# Fitting a minibinder to an archaeal acetyltransferase

The surface this binder covers has three parts: a strand at the very start of the target chain, the exposed face of a helix, and a strand that trails into the C-terminal tail. The target is UDP-4-amino-4,6-dideoxy-N-acetyl-beta-L-altrosamine N-acetyltransferase from unclassified Theionarchaea, possibly a single domain of it. The binder has 76 residues and meets this surface mainly with its own strands.

Target sequence: MIVGERIQLRKVEEEDLDLIVKWRNDPEILRWLFSYLPLSHPKQKKWYEKYVEDDTQEIFVIEMKEKTPVGTVGLSNIDHRNQKAELGILIDKNWQKKGIGKEALELLIDLAWSEMNMRKIKALVFEENEAAIKLYKSCGFVEEGVLKKEAYKDGEFKDVVVMALLRGVE

Starting binder: REIDVPLLERRLSEIKNPEEGEWVVKDGPYRYVARIKDGEAVVTQYHLTGDVLRLLRTRRYRLLREGDRIVLRPLD

Structure prediction before any mutation:
């Protein structure tokens, strides 16, 4: 558990899955996800069963101090040998543009540095997702490259930007 | 309870090129993450109790090099 100024990050539990399905199926959120089909509750439950045993992922619920869940943030493709991971975040549309995303990213990045000994964090984002790119840049991420025509979305093959952040090494 | 600035100065002075980057310093239950850029260090202090990492404070410093030593001067 990570406790910040306005929010805290707690591990995802089985009781969170219905809310996560709701968030991921919201058209305003889904348009920016790499998945393209609506997520079912049974499919999300099957994902959770695998996730519990999967040490390459660490997913957190973003909570306000009064315990209102407002999104998720997490690491995937955790590679301990190379000390790198991939980062993802989603925020409930009613909680966006309030600085929650930046605070959540900073808390998770600091955990990744201090307790998980990560050296490099990447985020993949659709080139058209200007808000997410701006958010990552505000956390110190820089563009590392562009994956041309990487993902089919909204009837087109879309470019995907690779954003990266590195910890200093002693 | 407050940020141990002398500790941070010593640990940063041991790093070859500390003037830009994100650096971690551990001291017992305390974790410091220093984000350094453009002559400024933003230091976030955490306390770890069990499996709970708690943000205590964030402070800004001017980073100065005096020979082979790093000096942190409060900005606020």
């Amino acid at each position: 558990m990570i406790v910040g100024e306005r929010i805290q990050l707690r591990k995802v539990e089985e009781e969170d899955l219905d809310l996560i399905v709701k968030w991921r199926n919201d058209p305003e959120i889904l348009r920016w996800l790499f998945s393209y089909l609506p997520l079912s509750h049974p499919k999300q439950k099957k994902w959770y069963e695998k996730y519990v045993e999967d040490d390459t992922q660490e997913i957190f619920v973003i909570e306000m101090k009064e315990k209102t869940p407002v999104g998720t943030v997490g690491l995937s493709n955790i590679d301990h040998r190379n000390q790198k991971a991939e980062l993802g975040i989603l925020i409930d549309k009613n909680w966006q543009k309030k600085g929650i995303g930046k605070e959540a990213l900073e808390l998770l990045i600091d955990l990744a540095w201090s307790e998980m000994n990560m050296r490099k964090i990447k985020a993949l984002v659709f080139e058209e997702n200007e808000a997410a790119i701006k958010l990552y840049k505000s956390c110190g991420f820089v563009e590392e490259g562009v994956l041309k025509k990487e993902a089919y979305k909204d009837g087109e093959f879309k470019d995907v930007v690779v954003m990266a952040l590195l910890r200093g090494v002693e | 309870r407050e940020i141990d600035v002398p500790l941070l100065e010593r640990r940063l002075s041991e790093i070859k090129n500390p003037e830009e980057g994100e650096w971690v310093v551990k001291d017992g239950p305390y974790r410091y993450v220093a984000r350094i850029k453009d002559g400024e260090a933003v230091v976030t202090q955490y306390h770890l109790t069990g499996d709970v990492l708690r943000l205590l404070r964030t402070r800004r410093y001017r980073l100065l090099r005096e020979g082979d030593r790093i000096v942190l001067r409060p900005l606020d």

Every structure and effect here is a model's prediction, untested by experiment. Each design makes substitutions in the working design, meaning the best binder so far, and is compared with it.

## K to Y at position 26, Y to S at position 46

The predicted effect of Y26 with S46 on binding is sharply downward, and the complex cannot be placed reliably. The original K26 hydrogen-bonds to the backbone of target S114, while Y46 lies against target L107 and D110 and hydrogen-bonds to the latter. Serine is probably too short for that job, though either substitution could be responsible.

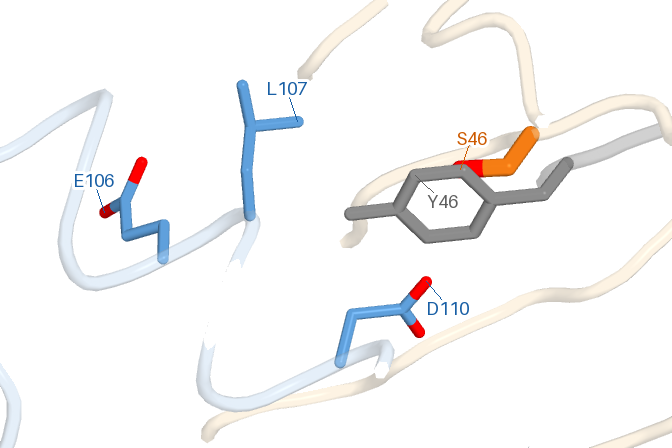
Y to S at position 46 near target E106, L107 and D110, with the old side chain gray, the new one orange and target residues blue. These views use one predicted model apiece and draw its polar contacts as dashes; a bond that most other predictions lack is treated as absent in the text.

## E to Q at position 22, L to D at position 53

The Q22, D53 variant is thought to be far less able to bind, with no trustworthy arrangement on the target. Glutamine removes a negative charge near target D110. Aspartate, however, puts one where L53 rests on target L111, a plausible mismatch with a greasy patch.

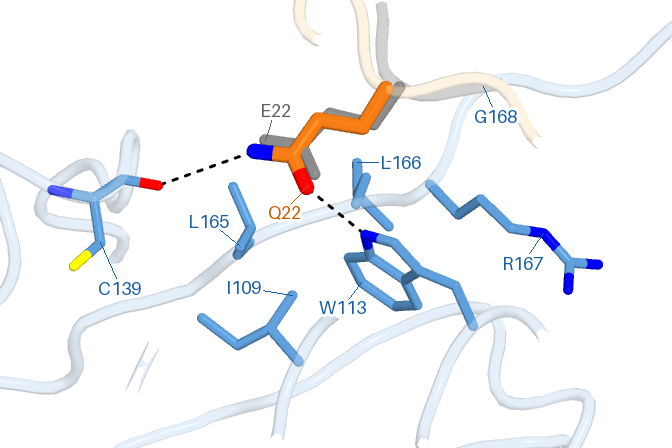
E to Q at position 22, with target W113, C139 and L165 to G168.

## V to I at position 24, Y to Q at position 46

In silico, I24 with Q46 should lower affinity greatly, leaving the binder's position uncertain. V24 nestles against target W113 and S114, where isoleucine may be crowded. Glutamine can hydrogen-bond but lacks the broad ring that Y46 lays on the target helix.

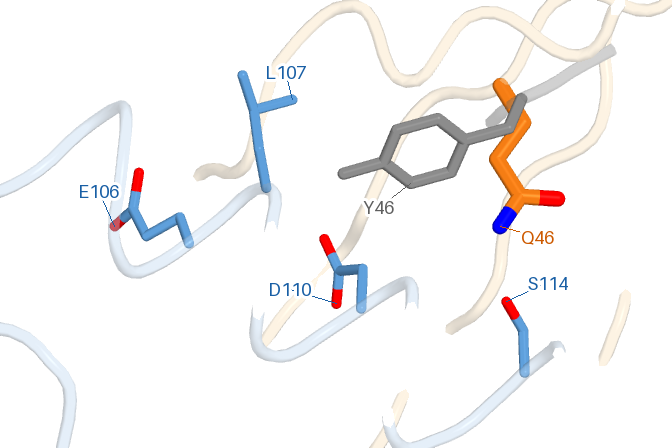
Y to Q at position 46, with target E106, L107, D110 and S114.

## E to Y at position 22, L to F at position 53

Carrying Y22 and F53, the binder is predicted to be stronger than the working design. On the first strand, Y22 keeps the contacts with target W113 and L165, adds R167, and hydrogen-bonds to the backbone of C139. The like-charge pairing with target D110 disappears.

On the fourth strand, F53 preserves the backbone bonds to target M1 and V3 and extends its reach from L111 to I2, D110 and E115. Binder L55 also gains contact with target L107. Both rings plausibly help by covering more surface, and both carry forward.

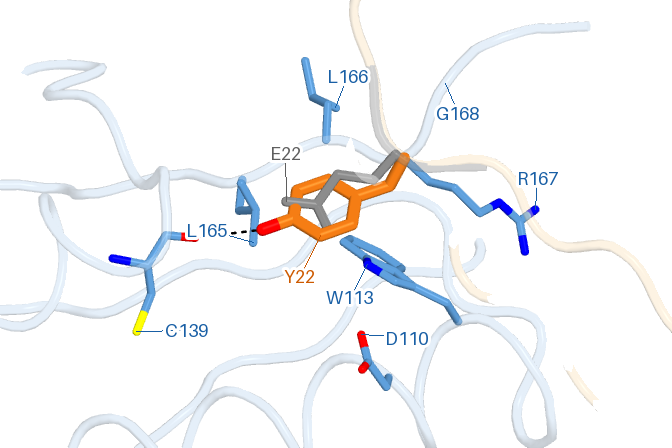
E to Y at position 22, with target D110, W113, C139 and L165 to G168.

## W to A at position 23, K to R at position 26

A23 with R26 appears to boost predicted binding. Alanine gives up tryptophan's packing on target G168 and V169, only grazing the latter, while arginine keeps the hydrogen bond to target S114. Binder Y22 shifts its backbone bond from target G168 to R167, so less bulk may let the tail settle differently. The pair joins the working design.

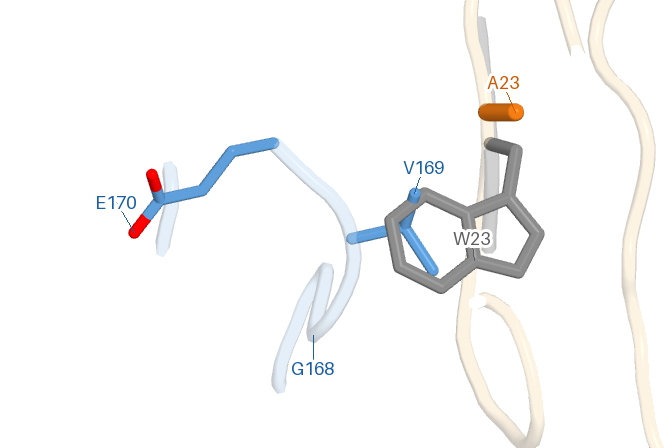
W to A at position 23, with target G168, V169 and E170.

## E to Q at position 14, I to A at position 15, A to L at position 23

If Q14, A15 and L23 are tested together, they are expected to come out about level with the working design. Position 14 has no lasting target contact either way. A15 loosens its hold on target V169 as L23 gains one, and contact with target L107 passes from binder L55 to Y46. These trades may cancel, and none is kept.

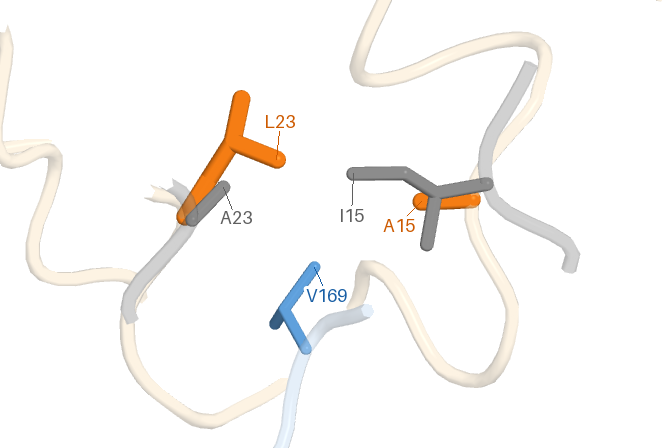
I to A at position 15 and A to L at position 23, with target V169.

## R to P at position 35, L to E at position 48

For P35 with E48, predicted binding heads steeply downward, and no dependable complex emerges. R35 only brushes target S138 to G140, and L48 only brushes E115, so lost contacts explain little. Proline may disrupt the binder's second strand, and glutamate may be repelled by target E115.

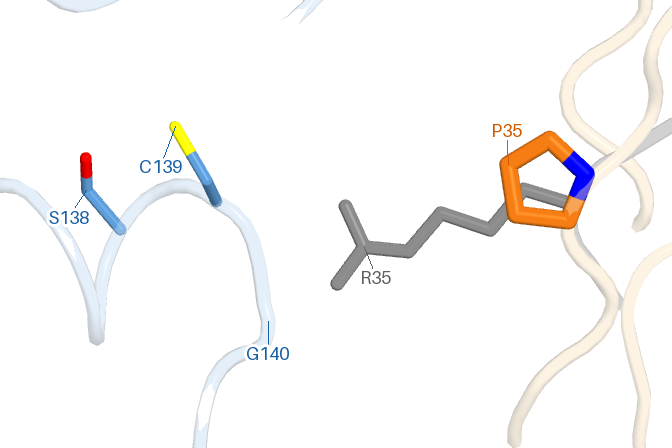
R to P at position 35, overlaid on the earlier design's pose, with target S138, C139 and G140.

## G to A at position 21, L to N at position 48

The A21, N48 variant is expected to be much less able to bind, and its placement is unresolved. G21 sits in a loop skimming target R167 to V169, and may need backbone angles that suit only glycine. Asparagine also makes strand position 48 polar. The light original contacts cannot settle which matters.

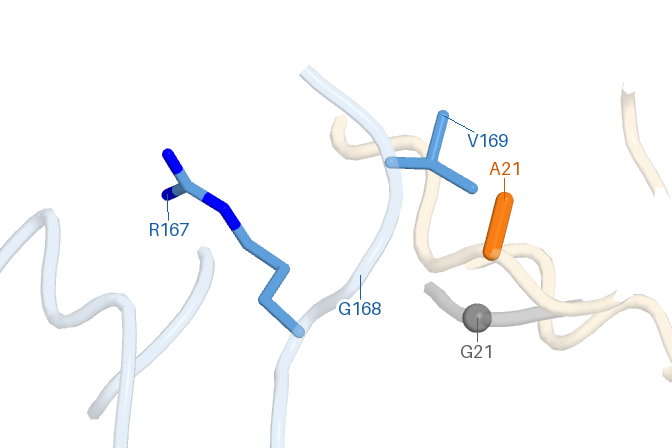
G to A at position 21, overlaid on the earlier design's pose, with target R167, G168 and V169.

## I to A at position 15, F to L at position 53

In silico, A15 with L53 should leave affinity about the same. Leucine keeps the backbone bonds but loses the ring's contacts with target I2, L111, S114 and E115, and binder L55 slips off target L107. Meanwhile, A15 eases off target V169 and binder K16 gains a backbone bond to target E170, which may compensate. The working design is unchanged.

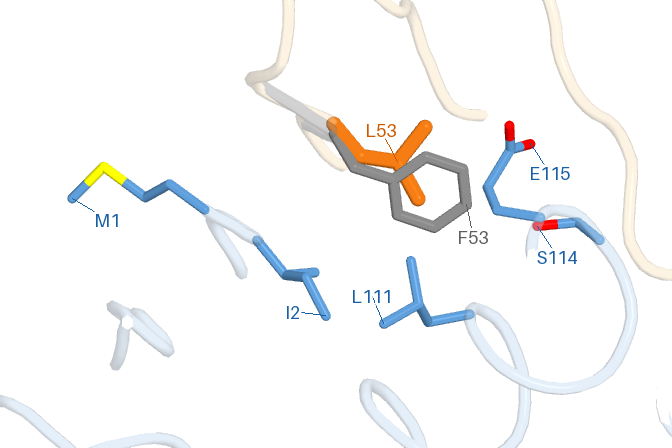
F to L at position 53, with target M1, I2, L111, S114 and E115.

## Y to L at position 22, R to K at position 54

With L22 and K54, the binder is predicted to be far weaker, lacking any convincing fit. Leucine may be unable to span target W113, L165 and R167 as tyrosine does. Swapping R54, which touches target V3, for lysine looks milder but is not tested alone.

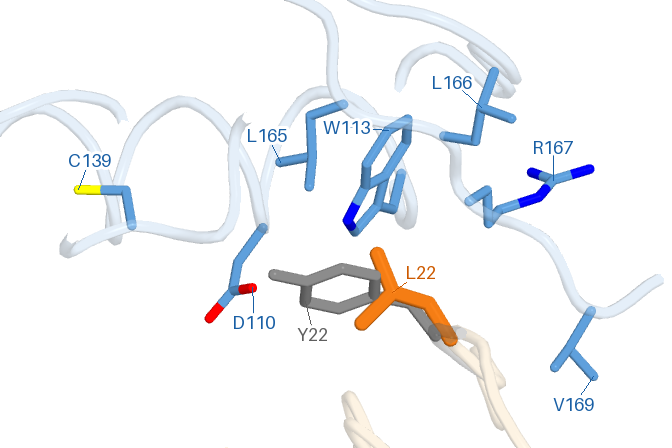
Y to L at position 22, overlaid on the earlier design's pose, with target D110, W113, C139, L165 to R167 and V169.

## R to K at position 26, R to L at position 35

K26 with L35 appears to compromise predicted binding severely, and the complex is poorly defined. Lysine at 26 already reaches target S114 in the starting binder, so suspicion falls on L35. Since R35 has only a glancing contact with target S138 to G140, the interface offers no clear reason.

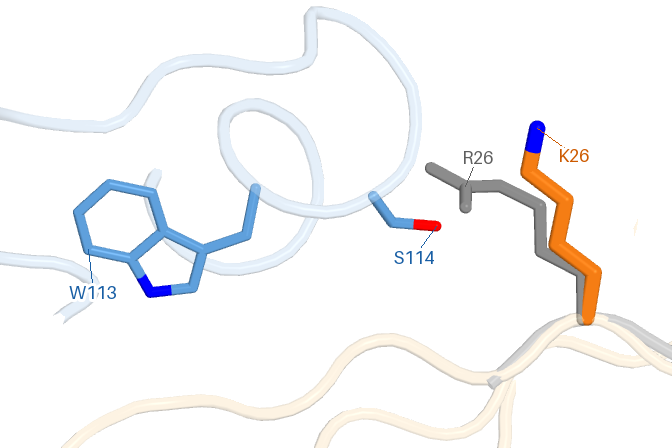
R to K at position 26, overlaid on the earlier design's pose, with target W113 and S114.

## I to A at position 15, R to K at position 26, R to E at position 54

If A15, K26 and E54 are tested together, they are expected to finish ahead of the working design. K26 retains the bond to target S114, and E54 still touches target V3 despite its reversed charge. Binder Y46 regains target L107.

As A15 draws back from target V169, binder K16 again bonds to the backbone of target E170. The smaller side chain may make room for this, although both earlier designs with A15 come out level. All three substitutions carry forward, with the credit undivided.

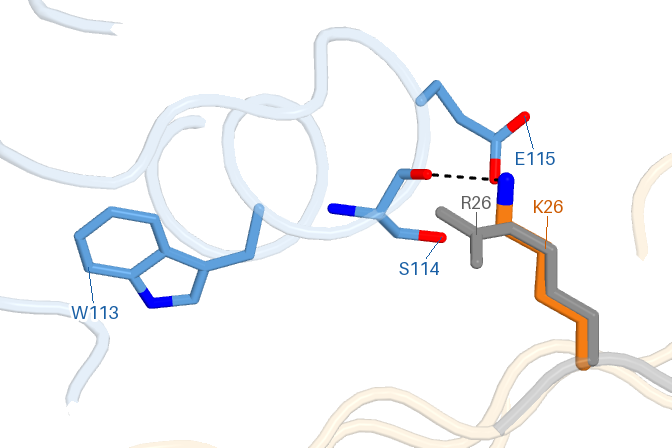
R to K at position 26, with target W113, S114 and E115.

## G to E at position 21, F to M at position 53, L to T at position 55

With E21, M53 and T55, the predicted direction is strongly downward. M53 holds target L111 but lets go of I2 and E115. T55 adds a hydrogen bond to the backbone of target V3, while E21 merely skims target G168. Binder K16 and Y22 lose their backbone bonds to target E170 and R167, suggesting a disturbed fit along the tail.

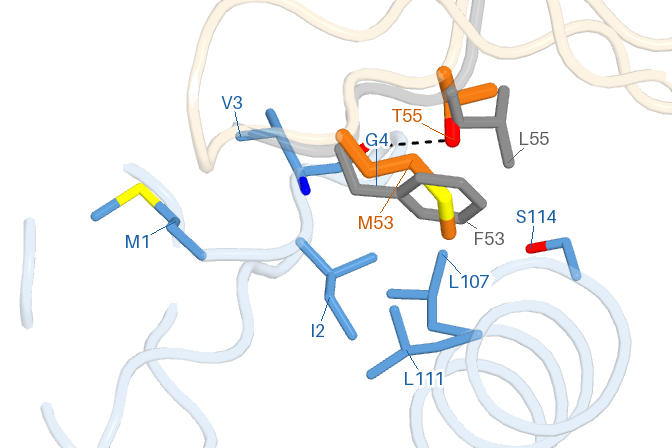
F to M at position 53 and L to T at position 55, with target M1 to G4, L107, L111 and S114.

## G to I at position 21, F to M at position 53

The I21, M53 variant is thought to be far less able to bind. M53 again loses target I2 and E115, I21 touches the tail only lightly, and the bond from binder K16 to target E170 goes. Because leucine is tolerated at 53 in an earlier design, replacing glycine may matter more than losing the ring.

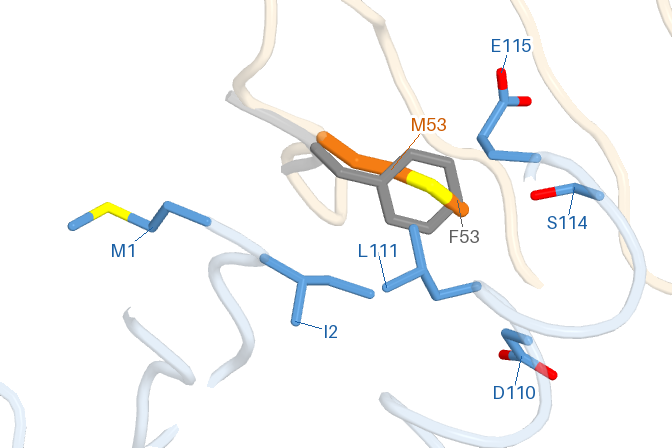
F to M at position 53, with target M1, I2, D110, L111, S114 and E115.

## A to W at position 23, D to W at position 51

In silico, W23 with W51 should cut affinity substantially. Despite its size, W23 makes less contact with target V169 than alanine does, and W51 simply keeps the backbone bond to target M1. Binder K16 loses target E170 and Y46 loses target L107, so the bulk may unsettle the fit.

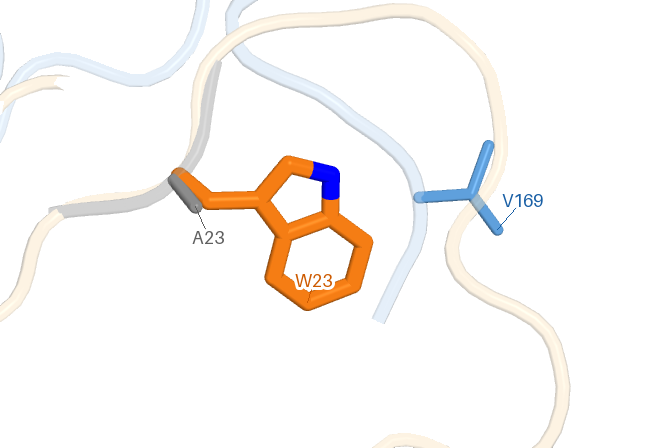
A to W at position 23, with target V169.

## R to W at position 31, Y to F at position 46

Carrying W31 and F46, the binder is predicted to be much weaker, with no reliable placement. Tryptophan cannot form R31's salt bridge with target E115, and phenylalanine lacks the hydroxyl that Y46 offers target D110. Either loss could explain the result, and neither substitution is kept.

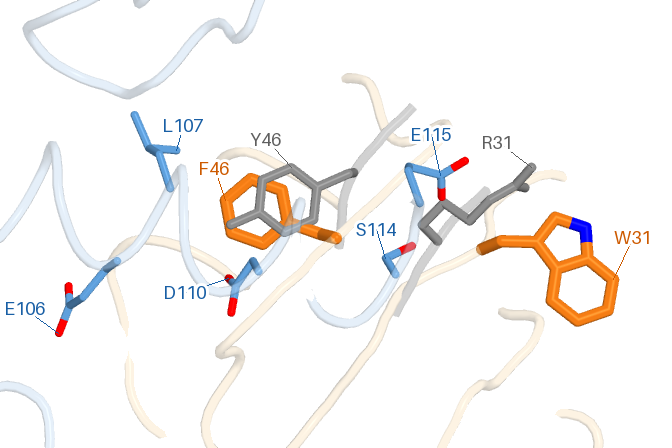
R to W at position 31 and Y to F at position 46, overlaid on the earlier design's pose, with target E106, L107, D110, S114 and E115.

## The resulting binder

The best design overall differs from the start by A15, Y22, A23, F53 and E54. It is predicted to bind far better, with a confidently modelled interface.

Final binder: REIDVPLLERRLSEAKNPEEGYAVVKDGPYRYVARIKDGEAVVTQYHLTGDVFELLRTRRYRLLREGDRIVLRPLD

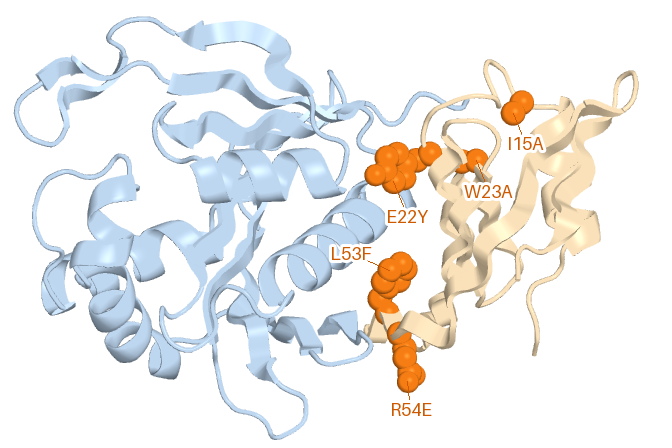
The whole final complex, with the target pale blue, the binder pale orange and side chains that differ from the start as orange spheres.

## What this target wants

The predictions favor backbone pairing on both sides of the target helix: binder positions 51, 53 and 55 with target M1 and V3, and positions 16 and 22 with target E170 and R167. They favor tyrosine at 22 against target W113 and L165, and a hydrophobic residue at 53, with phenylalanine reaching furthest around target L111.

On the helix itself, the favored binder has compact valines at 24 and 33, lysine or arginine at 26 for target S114, R31 for target E115, and Y46 for target D110. Near the tail, it has glycine at 21 and alanines at 15 and 23.

The predictions discourage replacing G21, R35, Y46 or L48, putting aspartate or methionine at 53, and combining tryptophans at 23 and 51. Because every substitution comes with at least one other, these warnings are firmer for the combinations than for any single residue.